Researcher: The target is a glutaredoxin from Spirochaetales: MSVTLILNGGIKSCCSVTPTEVVKNSVRSWLPEEVELKVIDITNEPYELSGLAATAEKYFKEKVYPLVYVKDQLAMIGGVPNKKELLGMVKGEIEFGITEKDIVEAAKSLGYAE

The starting design is a 63-residue minibinder: FLRIRRLKKNGKRILLVILNEGDKTKVLLLYELDGKPIKKEEPIKKKTEEEVEDFVAYLLDEN

This is the structural model for those sequences.
Amino acid sequence: MSVTLILNGGIKSCCSVTPTEVVKNSVRSWLPEEVELKVIDITNEPYELSGLAATAEKYFKEKVYPLVYVKDQLAMIGGVPNKKELLGMVKGEIEFGITEKDIVEAAKSLGYAE
Amino acid sequence: FLRIRRLKKNGKRILLVILNEGDKTKVLLLYELDGKPIKKEEPIKKKTEEEVEDFVAYLLDEN
């Protein structure tokens, strides 16, 4: 069981930035000990997106961060789920999973693709 | 900002897409009806960040 966060310098809002370390500590505190948490901040280390994340980045560029995976499936693009939502995904109580078709349809609907 | 996630509402799997950029907020609810295709819906053109988060919380709190 794993959760992976891929961040670009933390979580940014209109007036502030939550640093990556703070995000990591918060999410760690939400998750049971048996859940592995991996946090990657692309400003601190080289990281090459692949698969669905690379597809999303092609259309949306930097807006894809944070990327969140649960059980190695892409669960959310552009944000970190709140505690209740993330725990529900880990426990199998909340359905998740973003597909390539989902990304392409979103890109078309938003004018990023034809 | 951009937010994309899949969620379940009233027994239907939907894709929630939110784009808040510049002076606009676009909210799309894309349904999967009868297997394929995703149905597009753009109910709200402009919202504050707080209103967007309240809307997402409403959809996710359930049931």
């Amino acid at each position: 069981m794993s959760v992976t966060l891929i961040l670009n310098g933390g979580i940014k809002s209109c007036c502030s930035v939550t640093p990556t370390e703070v995000v990591k500590n918060s999410v760690r505190s939400w998750l049971p000990e048996e859940v592995e948490l991996k946090v990657i901040d692309i400003t601190n280390e080289p990281y090459e997106l692949s698969g669905l994340a690379a597809t999303a980045e092609k259309y949306f560029k930097e807006k894809v961060y944070p990327l969140v995976y649960v059980k190695d499936q892409l669960a959310m693009i552009g944000g970190v789920p709140n505690k209740k939502e993330l725990l529900g995904m880990v426990k199998g109580e909340i359905e998740f999973g973003i597909t390539e078709k989902d990304i392409v349809e979103a890109a078309k609907s938003l004018g990023y693709a034809e | 900002f951009l937010r994309i996630r899949r969620l379940k509402k009233n027994g239907k799997r939907i894709l929630l897409v939110i784009l808040n950029e510049g002076d606009k907020t676009k909210v799309l609810l894309l349904y999967e009806l009868d297997g394929k295709p995703i149905k597009k819906e753009e109910p709200i053109k402009k919202k504050t960040e707080e209103e967007v988060e309240d809307f997402v919380a409403y959809l996710l709190d359930e049931n």

Where does it sit?

Modeller: Its first strand pairs with a target strand, backbone to backbone, through binder I4 and target I77. The binder's sheet also covers the target's F60, K63, A106 and L110, with salt bridges to E85, E95 and D102. All structures and binding effects here are computed, not measured.

Researcher: Binder L7, in the first strand, only grazes the target's E95. Would L7V be expected to raise or lower binding?

Modeller: Raise it, most likely, making this the best design so far. V7 has no steady target contact, and binder L60 stops touching the target's E85. The contacts don't explain the gain, though valine generally suits strands.

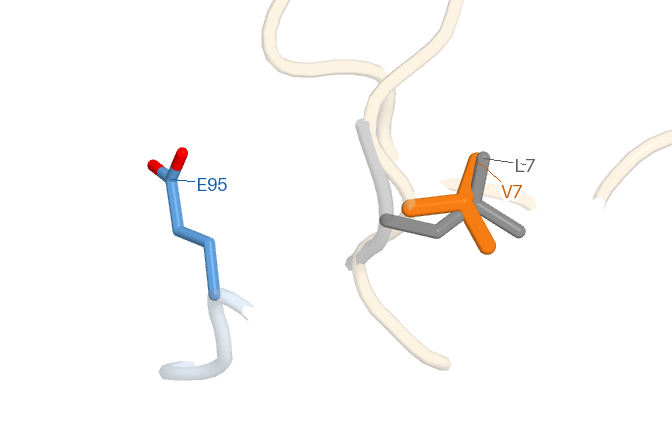
L7V near the target's E95, with the old side chain gray, the new one orange and target residues blue. In every panel, a dashed line is a polar contact in that particular model; the text counts only contacts that most of the models share.

Researcher: Should I prioritize a mutant with R6E, L19V, L28M and E32R? On the target, R6 bonds to D102 and the G97 backbone, L19 touches K63 and L110, L28 touches S109 and L110, and E32 pairs with K101.

Modeller: No, predicted binding falls sharply, and the binder has no reliable placement. The two charge reversals would turn salt bridges into repulsions, a plausible cause, but none of the four mutations is isolated.

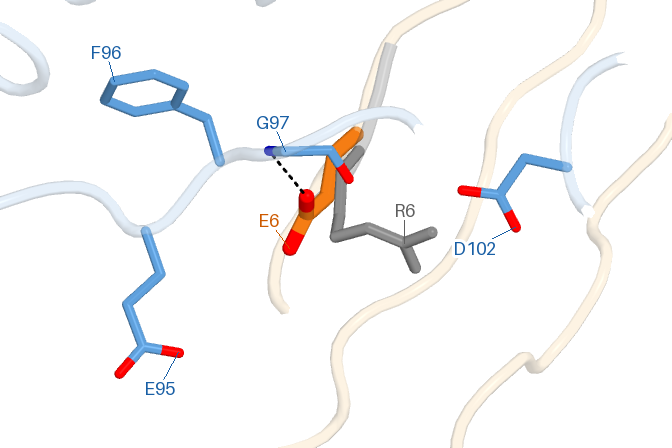
R6E with the target's E95, F96, G97 and D102.

Researcher: What's the effect of L2R, L15Y and E49M? L2 rests against the target's F60 and K63, L15 against D102, and E49, in the binder's helix, brushes S13.

Modeller: Negative, and strongly so in the prediction. Again no trustworthy complex emerges. Arginine would bring positive charge beside the target's K63, and tyrosine may crowd D102, but their shares can't be separated.

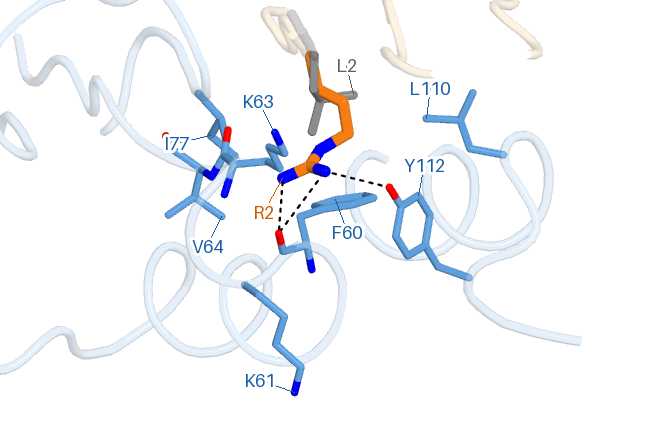
L2R amid target residues including F60, K63, I77 and L110.

Researcher: Identify the impact of K36R on binding strength. K36, in the fourth strand, has no steady target contact.

Modeller: Predicted strength is about the same, so we keep lysine. R36 retains the charge and doesn't engage the target either. New contacts elsewhere, including binder R6 with target F96, bring no clear benefit.

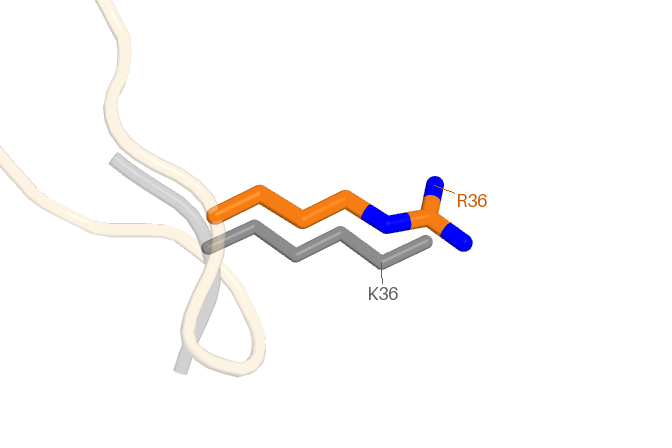
K36R, with no target residue close enough to draw.

Researcher: Quick sanity check on L2V, at the leucine lying against the target's F60 and K63: gain, loss, or wash?

Modeller: A predicted loss, so leucine stays. V2 still touches both and adds the target's L110, while binder I4 picks up A106. More contacts need not mean a better fit: the shorter valine probably fills this patch less well.

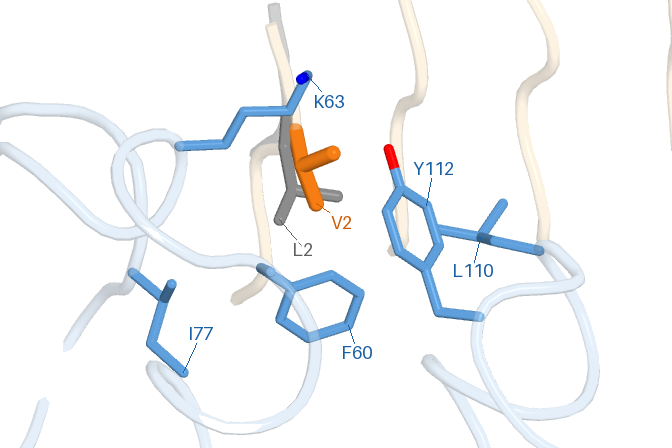
L2V with the target's F60, K63, I77, L110 and Y112.

Researcher: K40, in the binder's fourth strand, makes no lasting contact. Would K40R raise or lower binding?

Modeller: Neither; it would likely leave binding unchanged, and it isn't adopted. R40 keeps the charge and also stays clear of the target.

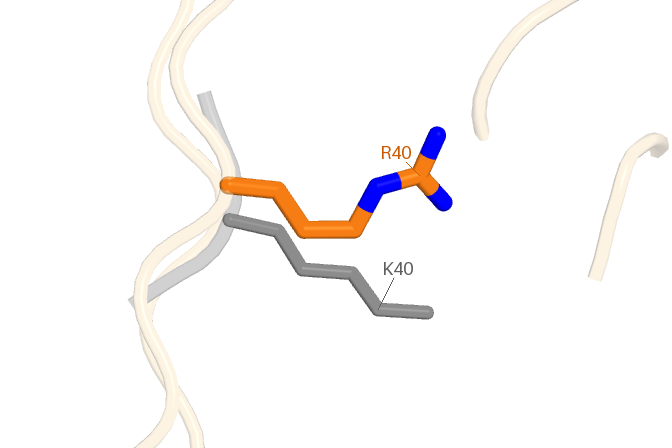
K40R, with no target residue within drawing range.

Researcher: Should I prioritize D23E, K26R and K40R together? Only K26, in the third strand, has a steady contact, with the target's L110.

Modeller: Yes, predicted binding rises, and all three join the best design so far. R26 still lies against L110 and now hydrogen-bonds to the backbone of the target's S109 and L110, while binder R6 gains F96. Arginine's branched tip can reach several backbone oxygens, making K26R the likeliest contributor. K40R did little alone, but E23, though out of contact, can't be excluded.

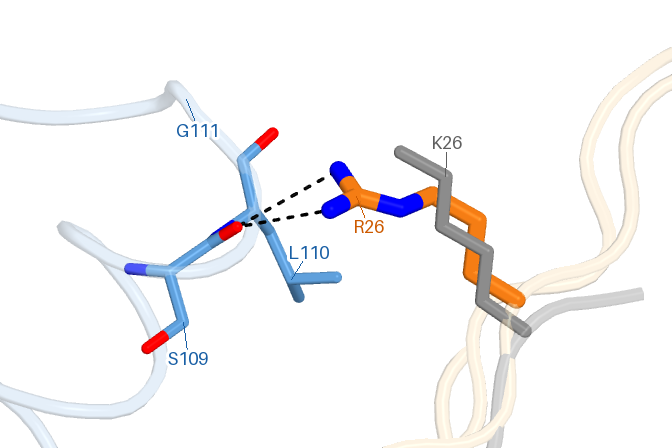
K26R with the target's S109, L110 and G111.

Researcher: What's the effect of L2T, R3S and R13Y? L2 sits on the target's F60 and K63, R3 on M76, and R13, in the second strand, forms a salt bridge with E95.

Modeller: Negative, by a large predicted margin. T2 leaves F60 and K63, S3 touches G78 instead of M76, and Y13 only skims E95. Binder I4 also loses its packing against the target's I77. The smaller, polar side chains may unsettle the strand pairing, though the lost salt bridge could matter too.

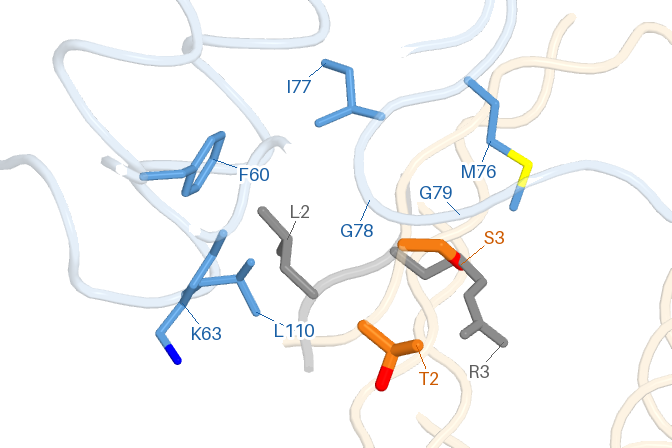
L2T and R3S with target residues including F60, K63, M76, I77 and G78.

Researcher: Identify the impact of A57E, at a helix position in the binder with no steady target contact.

Modeller: Modelled binding is essentially unaffected, and alanine stays. E57 doesn't engage the target either. Binder R6 loses its hydrogen bond to the target's G97 at no evident cost.

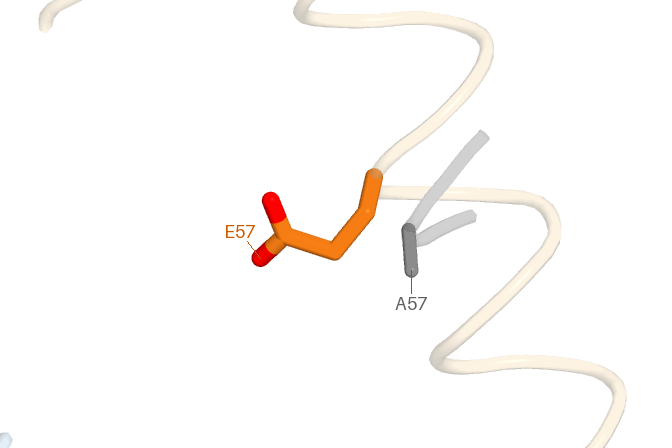
A57E, with no target residue near enough to show.

Researcher: L15, in the binder's second strand, leans on the target's D102. Is L15F a gain, loss, or wash?

Modeller: A large predicted loss. F15 still touches D102, but binder R6 shifts from the target's F96 toward G97 and D102, and binder R13 stops packing against E95. The ring is probably too bulky here and disturbs its neighbours, which would also fit the mutant containing L15Y.

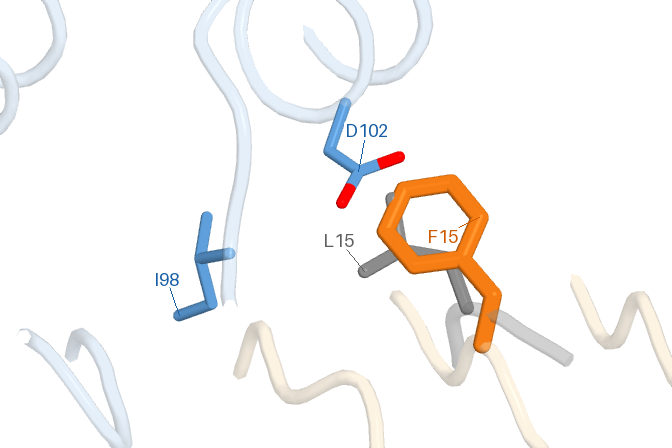
L15F with the target's I98 and D102.

Researcher: Would R5F, R13W and L33K together raise or lower binding? R5 touches the target's M76 and pairs with E85, R13 pairs with E95, and L33 has no steady contact.

Modeller: Neither, most likely, so they aren't kept. Both salt bridges go, but F5 holds on to M76, W13 lies against the target's E95 and F96, and binder R6 gains a backbone hydrogen bond with G97 and contact with I98. K33 stays uninvolved. The new packing may offset the lost charge pairs.

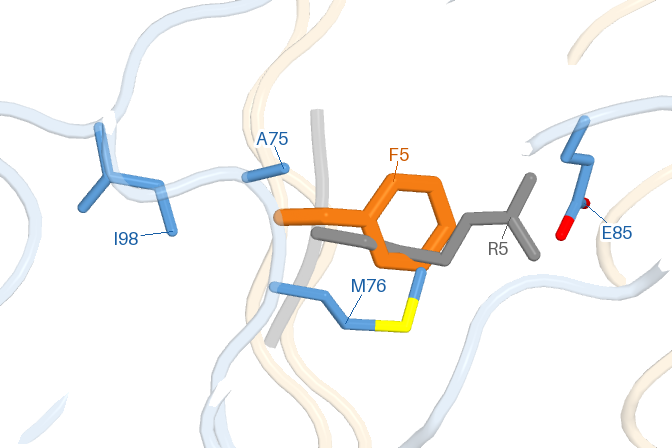
R5F with the target's A75, M76, E85 and I98.

Researcher: Should I prioritize F1S? F1 opens the binder's first strand without a steady target contact.

Modeller: Yes, binding is predicted to improve, and S1 is carried forward. It makes no steady contact either. Binder L30 gains the target's A106, while binder E21 loses a salt bridge to K63. Removing an unused greasy ring may help, but the contacts give no clear explanation.

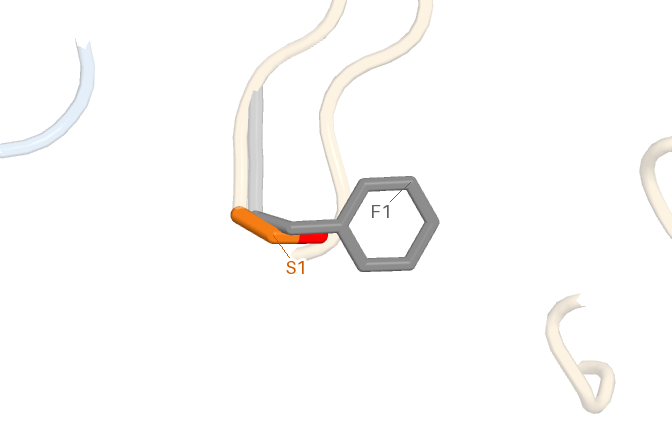
F1S, with no target residue close enough to draw.

Researcher: A verdict on the effect of P43V? P43 is in the fourth strand and doesn't engage the target.

Modeller: Positive, as modelled, giving a new best design so far. V43 makes no steady contact, and binder V17 and L30 actually lose the target's A106. The benefit may lie within the binder, since valine supplies the backbone NH that proline lacks and fits a sheet better.

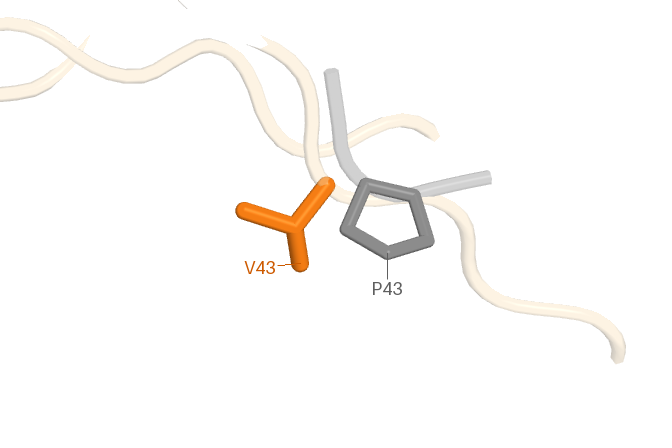
P43V, with no target residue within drawing range.

Researcher: Identify the impact of K8L, T25V, E41I and E62N. K8 forms a salt bridge with the target's E95, E41 grazes S109, and the others have no steady contact.

Modeller: Predicted binding strength increases, and all four are kept. L8 only brushes E95, I41 still grazes S109, and V25 and N62 stay out of contact. Binder L28 gains the target's A106, while R26 loses its hydrogen bond to S109. Valine and isoleucine may firm up the sheet, but no single mutation can be credited.

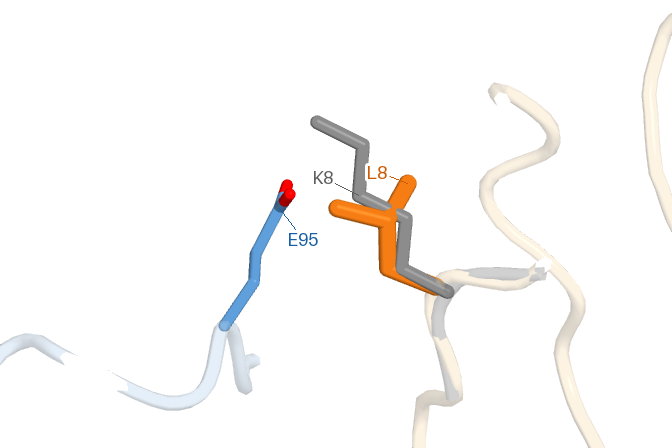
K8L beside the target's E95.

Researcher: Sanity check on R13W alone, where R13 packs and pairs with the target's E95: gain, loss, or wash?

Modeller: Loss, in the prediction, so arginine stays. W13 touches E95 without a salt bridge, and binder R6 loses the target's F96. In the earlier mutant with R13W, tryptophan also reached F96 and binder K8 was still present, which may explain why it was tolerated there.

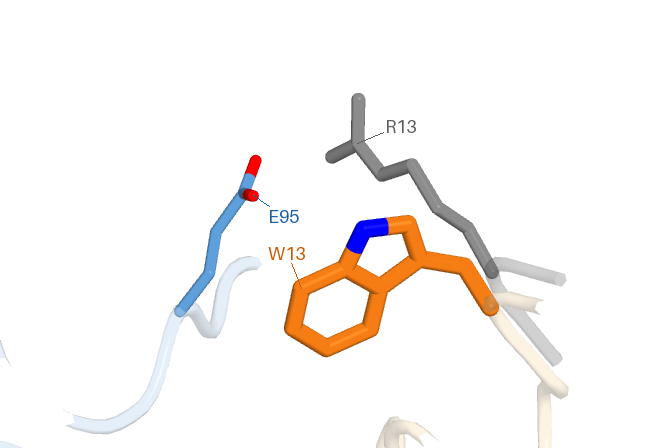
R13W beside the target's E95.

Researcher: D34 lies in a binder loop with no steady target contact. Would D34G raise or lower binding?

Modeller: Neither; predicted binding barely changes, and it isn't adopted. G34 makes no steady contact either.

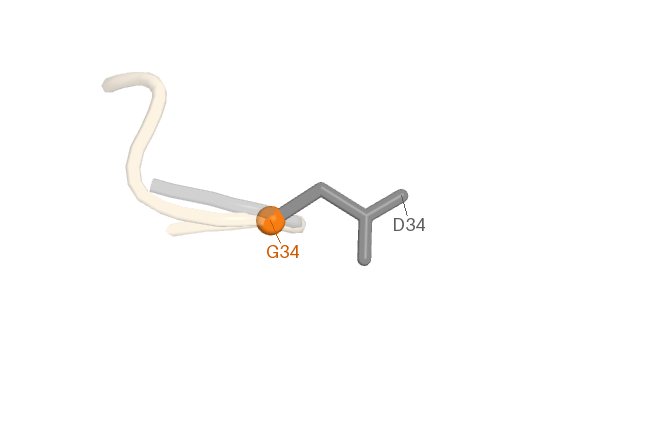
D34G, with no target residue near enough to show.

Researcher: Which design is best overall?

Modeller: The one carrying F1S, L7V, K8L, D23E, T25V, K26R, K40R, E41I, P43V and E62N. Its predicted binding is far better than the start's, with a confidently modelled interface: SLRIRRVLKNGKRILLVILNEGEKVRVLLLYELDGKPIKRIEVIKKKTEEEVEDFVAYLLDNN

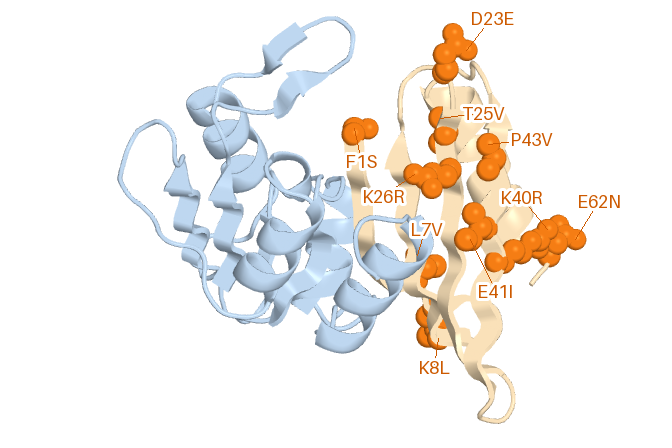
The final complex, target pale blue and binder pale orange, with side chains that differ from the start as orange spheres.

Researcher: So what does this target want from a binder?

Modeller: The predictions favor an edge strand paired with the target's I77, with binder L2 and I4 covering F60, and R3 and R5 lying over M76. Binder L19, L28 and L30 add nonpolar packing along the target helix from E105 to L110, where R26 bonds to the backbone.

They also favor arginines facing the target's acids: binder R6 at D102, R13 at E95 and R5 at E85, although one mutant does without the latter two at little cost. Away from the interface, strand-friendly valines at binder positions 7 and 43 and serine at position 1 are preferred.

They disfavor shortening binder L2, an aromatic ring at position 15, and replacing R13 with tryptophan alone. Reversing charges opposite the target's D102 and K101 also looks risky, though that evidence comes from a combined mutant.